Stepwise changes to a nanobody against a Thermococcus chitonophagus peptidase

The target is a peptidase S1 domain-containing protein from Thermococcus chitonophagus, possibly just one domain of it.

Target sequence: MIGKRYSAEQPIGGRVYKVGRTTGETYGSIINKCVTLVVEYRKEEQLKYGYPPVAYFYCQMEANYYAADGDSGAPVFYSYRNVAAELYGIHVGVTKTGSSIYSPIDGIEKDLRITLDITGG

Starting nanobody, numbered sequentially along the chain: QVQLVESGGGLVRPGGSLRLSCAASGSIDSDWEVGWYRQAPGKQRELVARILGERIWLYADSVKGRFTISRDNAKNAVYLQMNSLKPEDTAVYYCNAVNKGDGYENYWGQGTQVTVSS

Predicted complex (target, then binder):
Amino acid sequence: MIGKRYSAEQPIGGRVYKVGRTTGETYGSIINKCVTLVVEYRKEEQLKYGYPPVAYFYCQMEANYYAADGDSGAPVFYSYRNVAAELYGIHVGVTKTGSSIYSPIDGIEKDLRITLDITGG
Amino acid sequence: QVQLVESGGGLVRPGGSLRLSCAASGSIDSDWEVGWYRQAPGKQRELVARILGERIWLYADSVKGRFTISRDNAKNAVYLQMNSLKPEDTAVYYCNAVNKGDGYENYWGQGTQVTVSS
């Protein structure tokens, strides 16, 4: 990683790459920007894992790269001919129709109230 | 084959509310992703809200907290409750239903006009 790009510089139609534990390196294009994901947890999940009844994940990105269970937390990035990369975000999950959702860096930094320092070398 | 027919659009003042309905002629069950999109004159169609699963929803940031998508599987219907409407919400609203089973299926309604103006 030689840097980061915030969601404003991640255009719809732009190429993105993901390196996941389960599916390895895959790629696709960004199809929707900055959407809010809402998840309602079952009572069992709340009791077993301590989850809230409802969770909100703001400003997520949707892309069509291939991913599977076990890829959550994978870096999502732009690649410069396999010699350099800029971090775009973190893979969250896959929809029923096969679209991938990732959390962009600006959403992560806002939620943690920090600025990630990602420098090559 | 599934046909989607939207209703409930109209003219409303800023701050008002509307409830859009989408009736499906064929069976759409919990395996289908359903949603609402909108298109204003001279702009590209954009996501408004989608139901990704039984307990998972997706909303455009511009409508979060104001719009609520829901579905009633017994009635083969999808709804969009729109509150605190703004002039920027003026558009044709389209219902969409998608299933990526063996024979990929993607259906769109013909749209219903929503106009928010003083």

All structures and binding outcomes here were predicted by computer, and none was measured in the lab.

The first step was W57L in the binder's CDR2, and predicted binding was weaker than for the starting design, which remained the reference (the best design so far). W57 had paired its backbone with target V38 and laid its ring against target V38 and E40. With leucine, the complex could not be placed reliably. A short aliphatic side chain probably covered too little of this target strand.

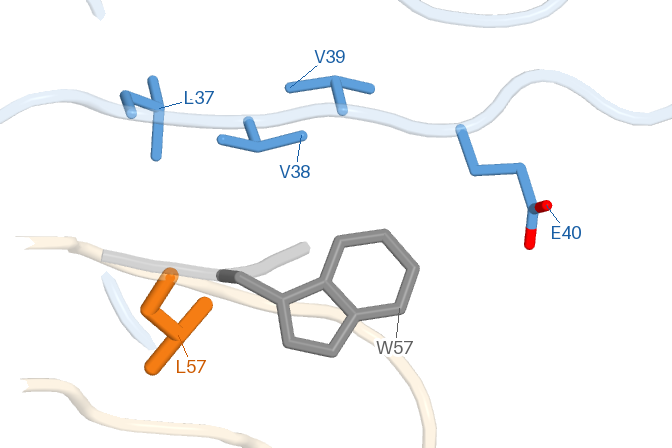
W57L overlaid on the earlier design's pose near target V38, V39 and E40, with the old side chain gray, the new one orange and target residues blue. The close-ups each come from a single predicted structure, whose polar contacts are dashed; only those that persist from model to model count as bonds in the text.

Y59H, also in CDR2, lowered predicted affinity and was dropped. Binder Y59 had made a backbone hydrogen bond with target T36 while its ring rested on target V38. The histidine variant had no dependable pose, perhaps because a smaller, more polar ring is a poorer partner for valine.

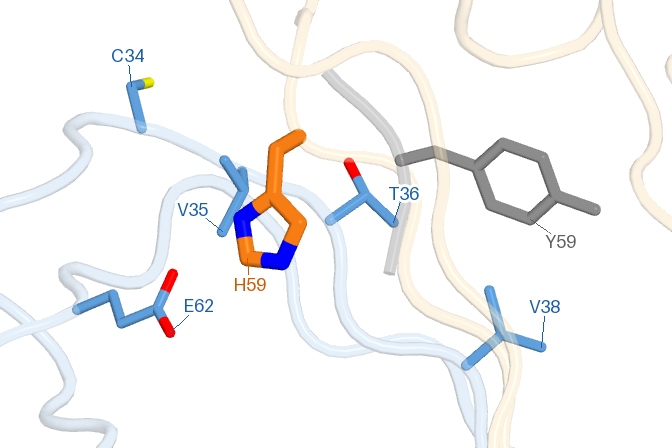
Y59H overlaid on the earlier design's pose, near target V35, T36 and V38.

E33M in CDR1 was predicted to be harmful, so the reference stood. Binder E33 had hydrogen-bonded to the side chains of target T95 and T97 and to the backbone of target K96 and T97. Methionine gave no trustworthy pose. It has a similar reach but lacks the strongly polar tip that this threonine-rich patch seems to need.

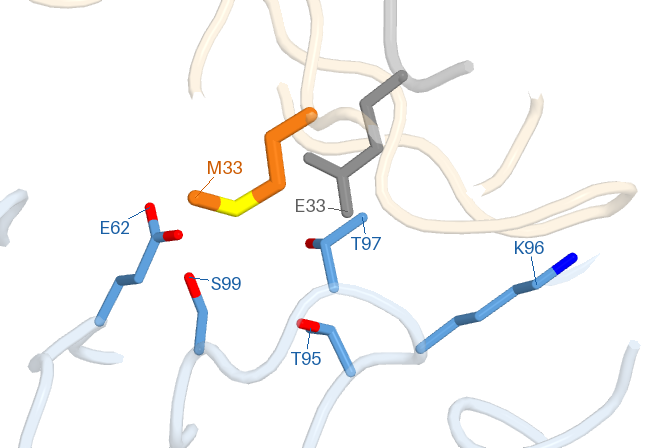
E33M, shown with target T95, K96, T97 and S99.

W57Y raised predicted affinity and became the reference. Tyrosine preserved the backbone pairing with target V38 and the ring contact with V38 and E40, and it added a hydrogen bond to E40. Binder D61 lost touch with target C34. The likely advantage was a hydroxyl that reached the glutamate while an aromatic ring still covered the strand.

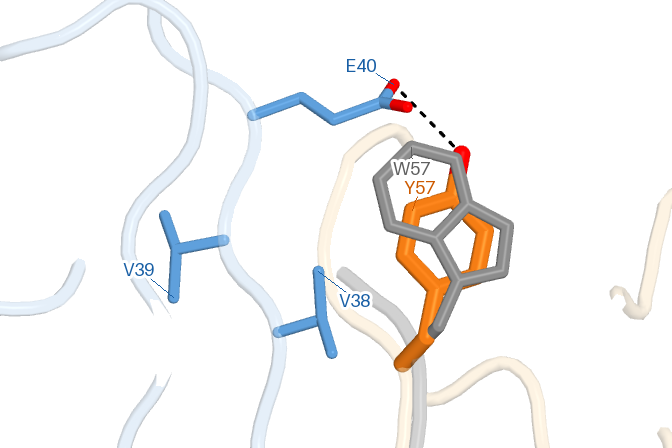
W57Y beside target V38, V39 and E40.

I56Q/L58M in CDR2 gave a predicted gain and was carried forward. In the reference, binder I56 touched target I118, whereas Q56 lay against target V39 and hydrogen-bonded to the backbone of target K96. Binder M58 kept the leucine's contact with target V35 and traded L37 for E62. Binder E33 lost its bonds to target T95 and the K96 backbone. Either the new amide or the more flexible methionine could have been responsible for the gain.

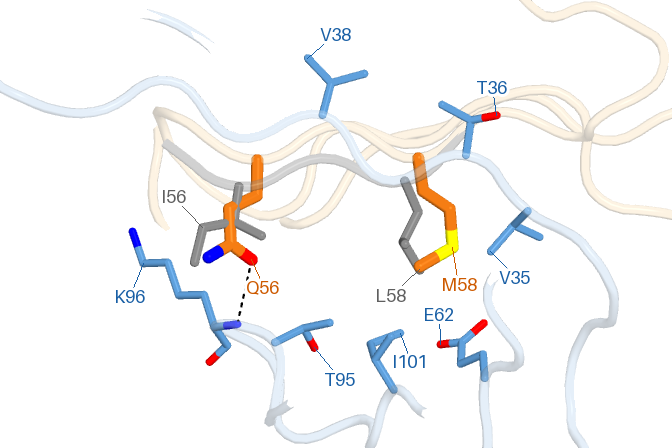
I56Q/L58M among target V35, V38, E62, T95 and K96.

With Y59R, predicted binding was much weaker, and tyrosine stayed. Arginine held the backbone bond to target T36, but its side chain leaned on T36 and left V38. Nearby contacts shifted, and binder Y57 lost its hydrogen bond to target E40. A flexible, charged chain was apparently a poor substitute for a ring over valine.

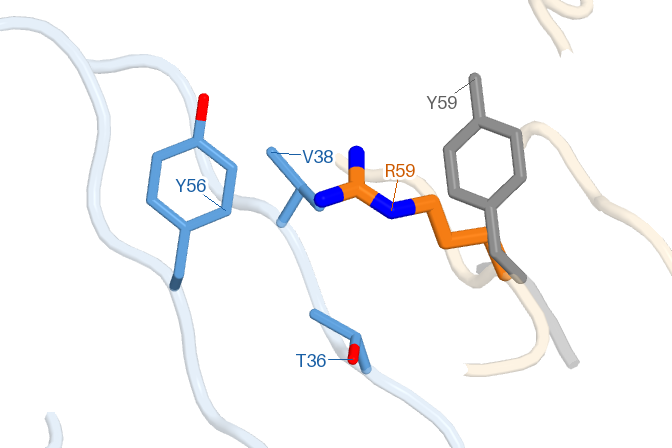
Y59R with target T36, V38 and Y56.

Y59S was a predicted loss and was set aside. Serine also maintained the backbone bond to target T36 but was too short to reach V38, and the bond from binder Y57 to target E40 again disappeared. New contacts from binder L47 to target V35 and from binder D61 to target T36 did not compensate. Backbone pairing alone did not seem to be enough here.

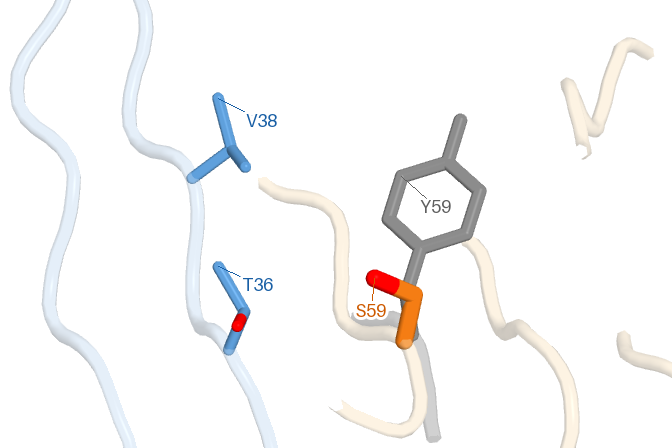
Y59S next to target T36 and V38.

Predicted affinity was higher with E33K, which became the new reference. Binder E33 had by then been engaging only target T97. Lysine hydrogen-bonded to the T97 backbone and lay along both T97 and S99. Elsewhere, binder Y37 bonded to target N32, binder L47 met target V35, and binder L52 met target E62. A long hydrogen-bond donor plausibly suited the loop's backbone carbonyl, and a positive charge may have sat more comfortably near target E62.

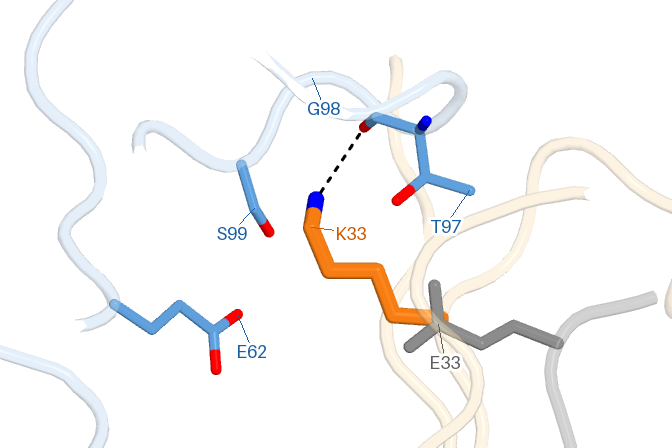
E33K with target E62, T97, G98 and S99.

L52H/Y57K in CDR2 produced a large predicted loss and was not kept. Binder L52 had nestled against target E62, T95 and S99, with its backbone bonding to T95 and T97. Histidine made side-chain bonds to those threonines but lost the backbone ones. Binder K57 formed a salt bridge with target E40 and stayed paired with V38, yet gave up the ring's close contact with both. Binder K33 also lost its bond to the target T97 backbone. The damage could not be assigned to either replacement, but the new salt bridge did not offset it.

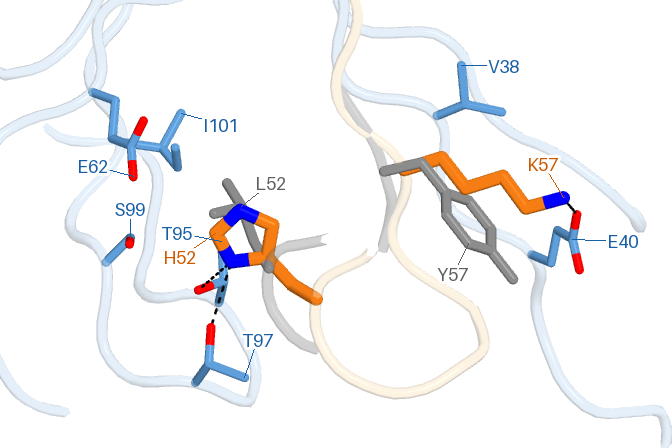
L52H/Y57K with target V38, E40, E62, T95 and T97.

L52I/Y57F made predicted binding far weaker, leaving the reference unchanged. Binder I52 retained the backbone bonds to target T97 and touched L37 and T95, but no longer E62 or S99. Binder F57 covered target V38 and E40 without being able to hydrogen-bond to the glutamate. Binder K33 again slipped from the target T97 backbone and S99. Both replacements looked conservative, but the missing hydroxyl, isoleucine's branching near the backbone, or both may have mattered.

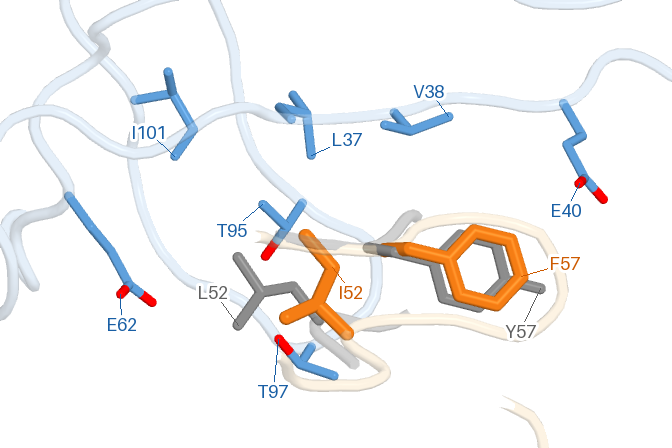
L52I/Y57F with target L37, V38, E40, T95 and T97.

L52E/K100N, spanning CDR2 and CDR3, was predicted to be helpful and was adopted as the reference. Binder E52 kept the backbone bonds to target T97 and added side-chain hydrogen bonds to T95 and S99, despite lying near the like-charged target E62. Binder K33 gained bonds to the target T97 and S99 side chains. Binder N100 only grazed target T97, which the lysine had rested against. The richer polar network was a plausible cause, although neither replacement was tested alone.

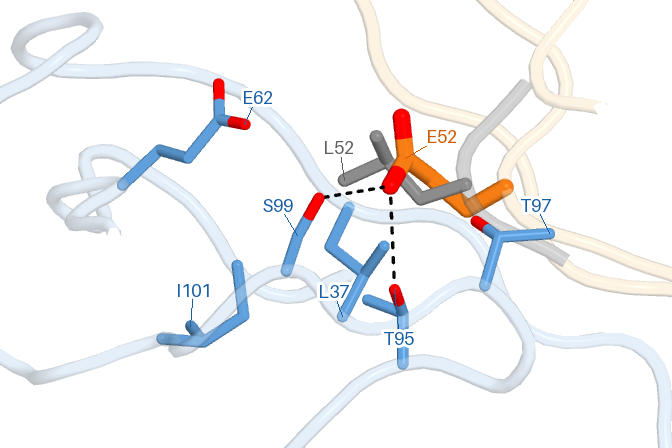
L52E among target E62, T95, T97 and S99.

Y59T sharply lowered predicted affinity and was discarded. Where binder Y59 had paired with target T36 and covered V38, the threonine variant yielded no reliable complex. Threonine generally suits strands, but like histidine, arginine and serine, it lacks the broad six-membered ring that this spot appeared to favor.

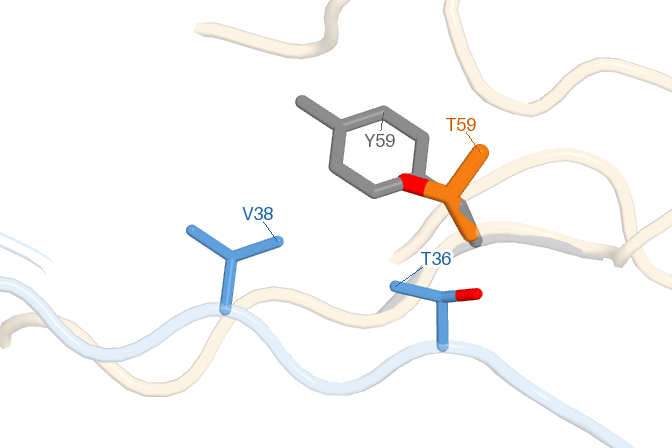
Y59T overlaid on the earlier design's pose, near target T36 and V38.

R50D in CDR2 was predicted to be very harmful, and arginine was retained. Binder R50 had formed a salt bridge with target E62, while aspartate made no lasting contact. Binder K33 took over the bridge and abandoned target T97. The replacement probably cost both a well-placed charge and the lysine's hold on the loop, while adding another acid near binder E52 and target E62.

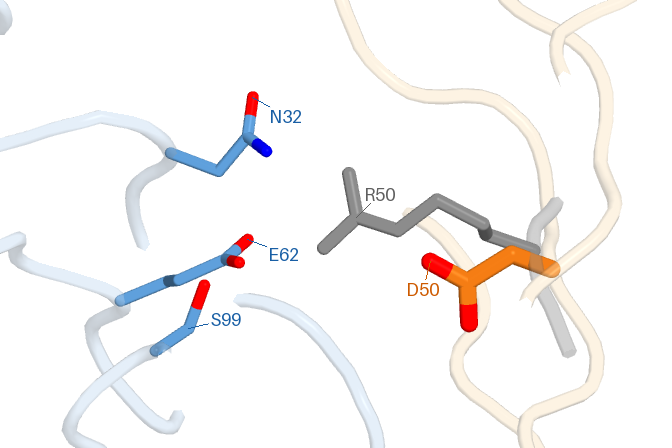
R50D with target N32, E62 and S99.

For R55D/Y57R in CDR2, predicted binding was much weaker, so neither was kept. Binder R55 had paired its backbone with target E40 and lain against E40 and R42, despite sharing R42's charge. On paper, aspartate would complement target R42 and arginine would complement target E40, but the variant had no credible pose. Losing the long side chain at 55, the ring at 57, or both may have outweighed any charge matching.

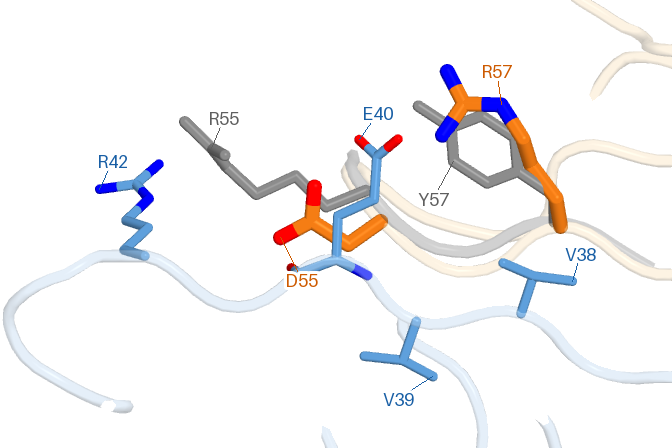
R55D/Y57R overlaid on the earlier design's pose, near target V38, E40 and R42.

K33E/M58L restored starting residues in CDR1 and CDR2, gave far lower predicted affinity and was rejected. Binder E33 still bonded to the target T97 side chain but lost the lysine's bonds to the T97 backbone and S99. Binder L58 touched target L37 in place of V35 and E62. Binder E52 also lost its bonds to target T95 and T97. The result agreed with the earlier preference for lysine at 33, though the leucine may have contributed.

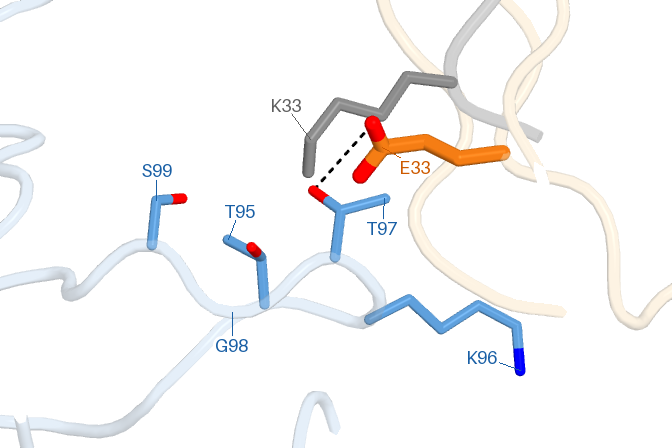
K33E beside target T95, K96, T97 and S99.

G53R/E54H in CDR2 was a large predicted loss, and the reference held. Binder G53 had only brushed target K96 and T97, and arginine added a bond to the K96 backbone. Binder H54, however, gave up the glutamate's salt bridge with target R42 and merely skimmed K96. Binder K33 lost its hydrogen bonds to target T97 and S99. The missing bridge, or a turn distorted by removing glycine, could have explained this.

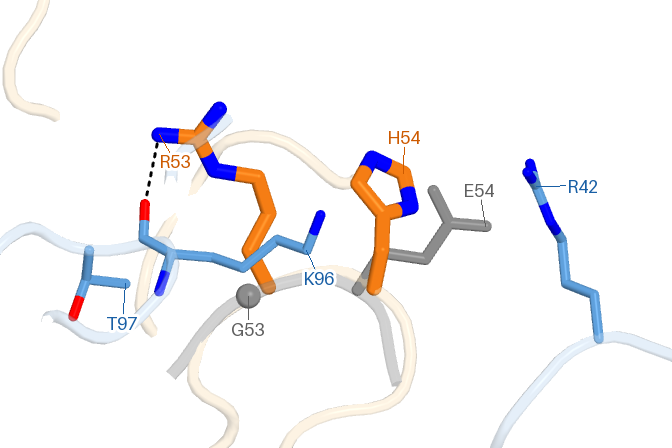
G53R/E54H near target R42, K96 and T97.

Predicted affinity fell steeply with E54Q/Q56D in CDR2, and the pair was dropped. The neutral binder Q54 lost the salt bridge with target R42 and found no steady partner. Binder D56 still bonded to the target K96 backbone, but the shorter side chain no longer lay against T95 and K96. Binder E52 lost its backbone bonds to target T97. Removing E54 had again accompanied a loss, though never as a lone change.

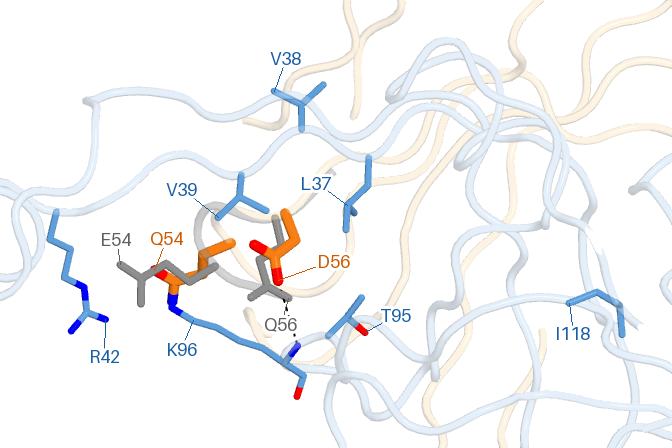
E54Q/Q56D with target V39, R42, T95 and K96.

S30R/R50V, in CDR1 and CDR2, left predicted binding far weaker and was not adopted. Binder S30 had scarcely reached target T97, and arginine there made no stable contact. Binder V50 could not bridge to target E62, and binder K33 again turned to that glutamate, losing its bonds to target T97 and S99. Seeing this with both valine and aspartate suggested that the absence of R50 was the shared problem, although S30R may have added to it.

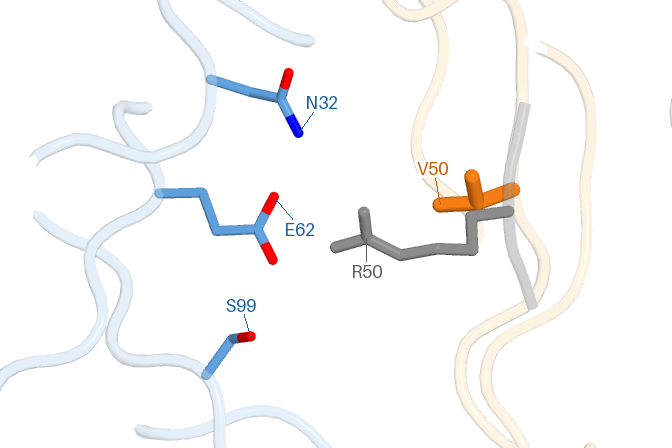
R50V with target N32, E62 and S99.

The best design overall was therefore the reference reached with L52E/K100N, carrying E33K/L52E/I56Q/W57Y/L58M/K100N relative to the start. Its predicted binding was far stronger than the starting nanobody's, and its interface was modelled with confidence.

Final sequence: QVQLVESGGGLVRPGGSLRLSCAASGSIDSDWKVGWYRQAPGKQRELVARIEGERQYMYADSVKGRFTISRDNAKNAVYLQMNSLKPEDTAVYYCNAVNNGDGYENYWGQGTQVTVSS

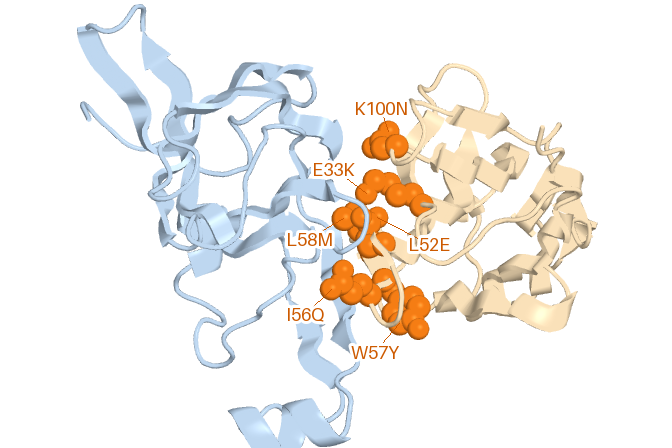
The whole final complex, with the target pale blue, the binder pale orange and side chains that differ from the start as orange spheres.

Taken together, the predictions favored a binder whose CDR2 ran along the target's strand, with the backbones of binder 55, 57 and 59 paired to target E40, V38 and T36. Tyrosine was preferred at both 57 and 59, where the rings covered target V38 and the hydroxyl at 57 reached E40. Smaller or charged residues at these positions came with weaker predicted binding, even when the backbone pairing survived.

Around target T95 to S99, the predictions favored long side chains with polar ends, most clearly lysine at binder 33, where methionine fared poorly. Glutamate at 52 and glutamine at 56 fit the same pattern, although each arrived with another replacement, as did the methionine at 58 that lay against target V35 and E62.

Among the charges, the best supported was binder R50 against target E62, which appeared to leave K33 free for the T97 loop. Binder E54 against target R42, and the neighboring G53, also looked worth preserving on less direct evidence. The predictions argued against breaking those salt bridges, and against giving up a well-seated ring to gain a new charge pair.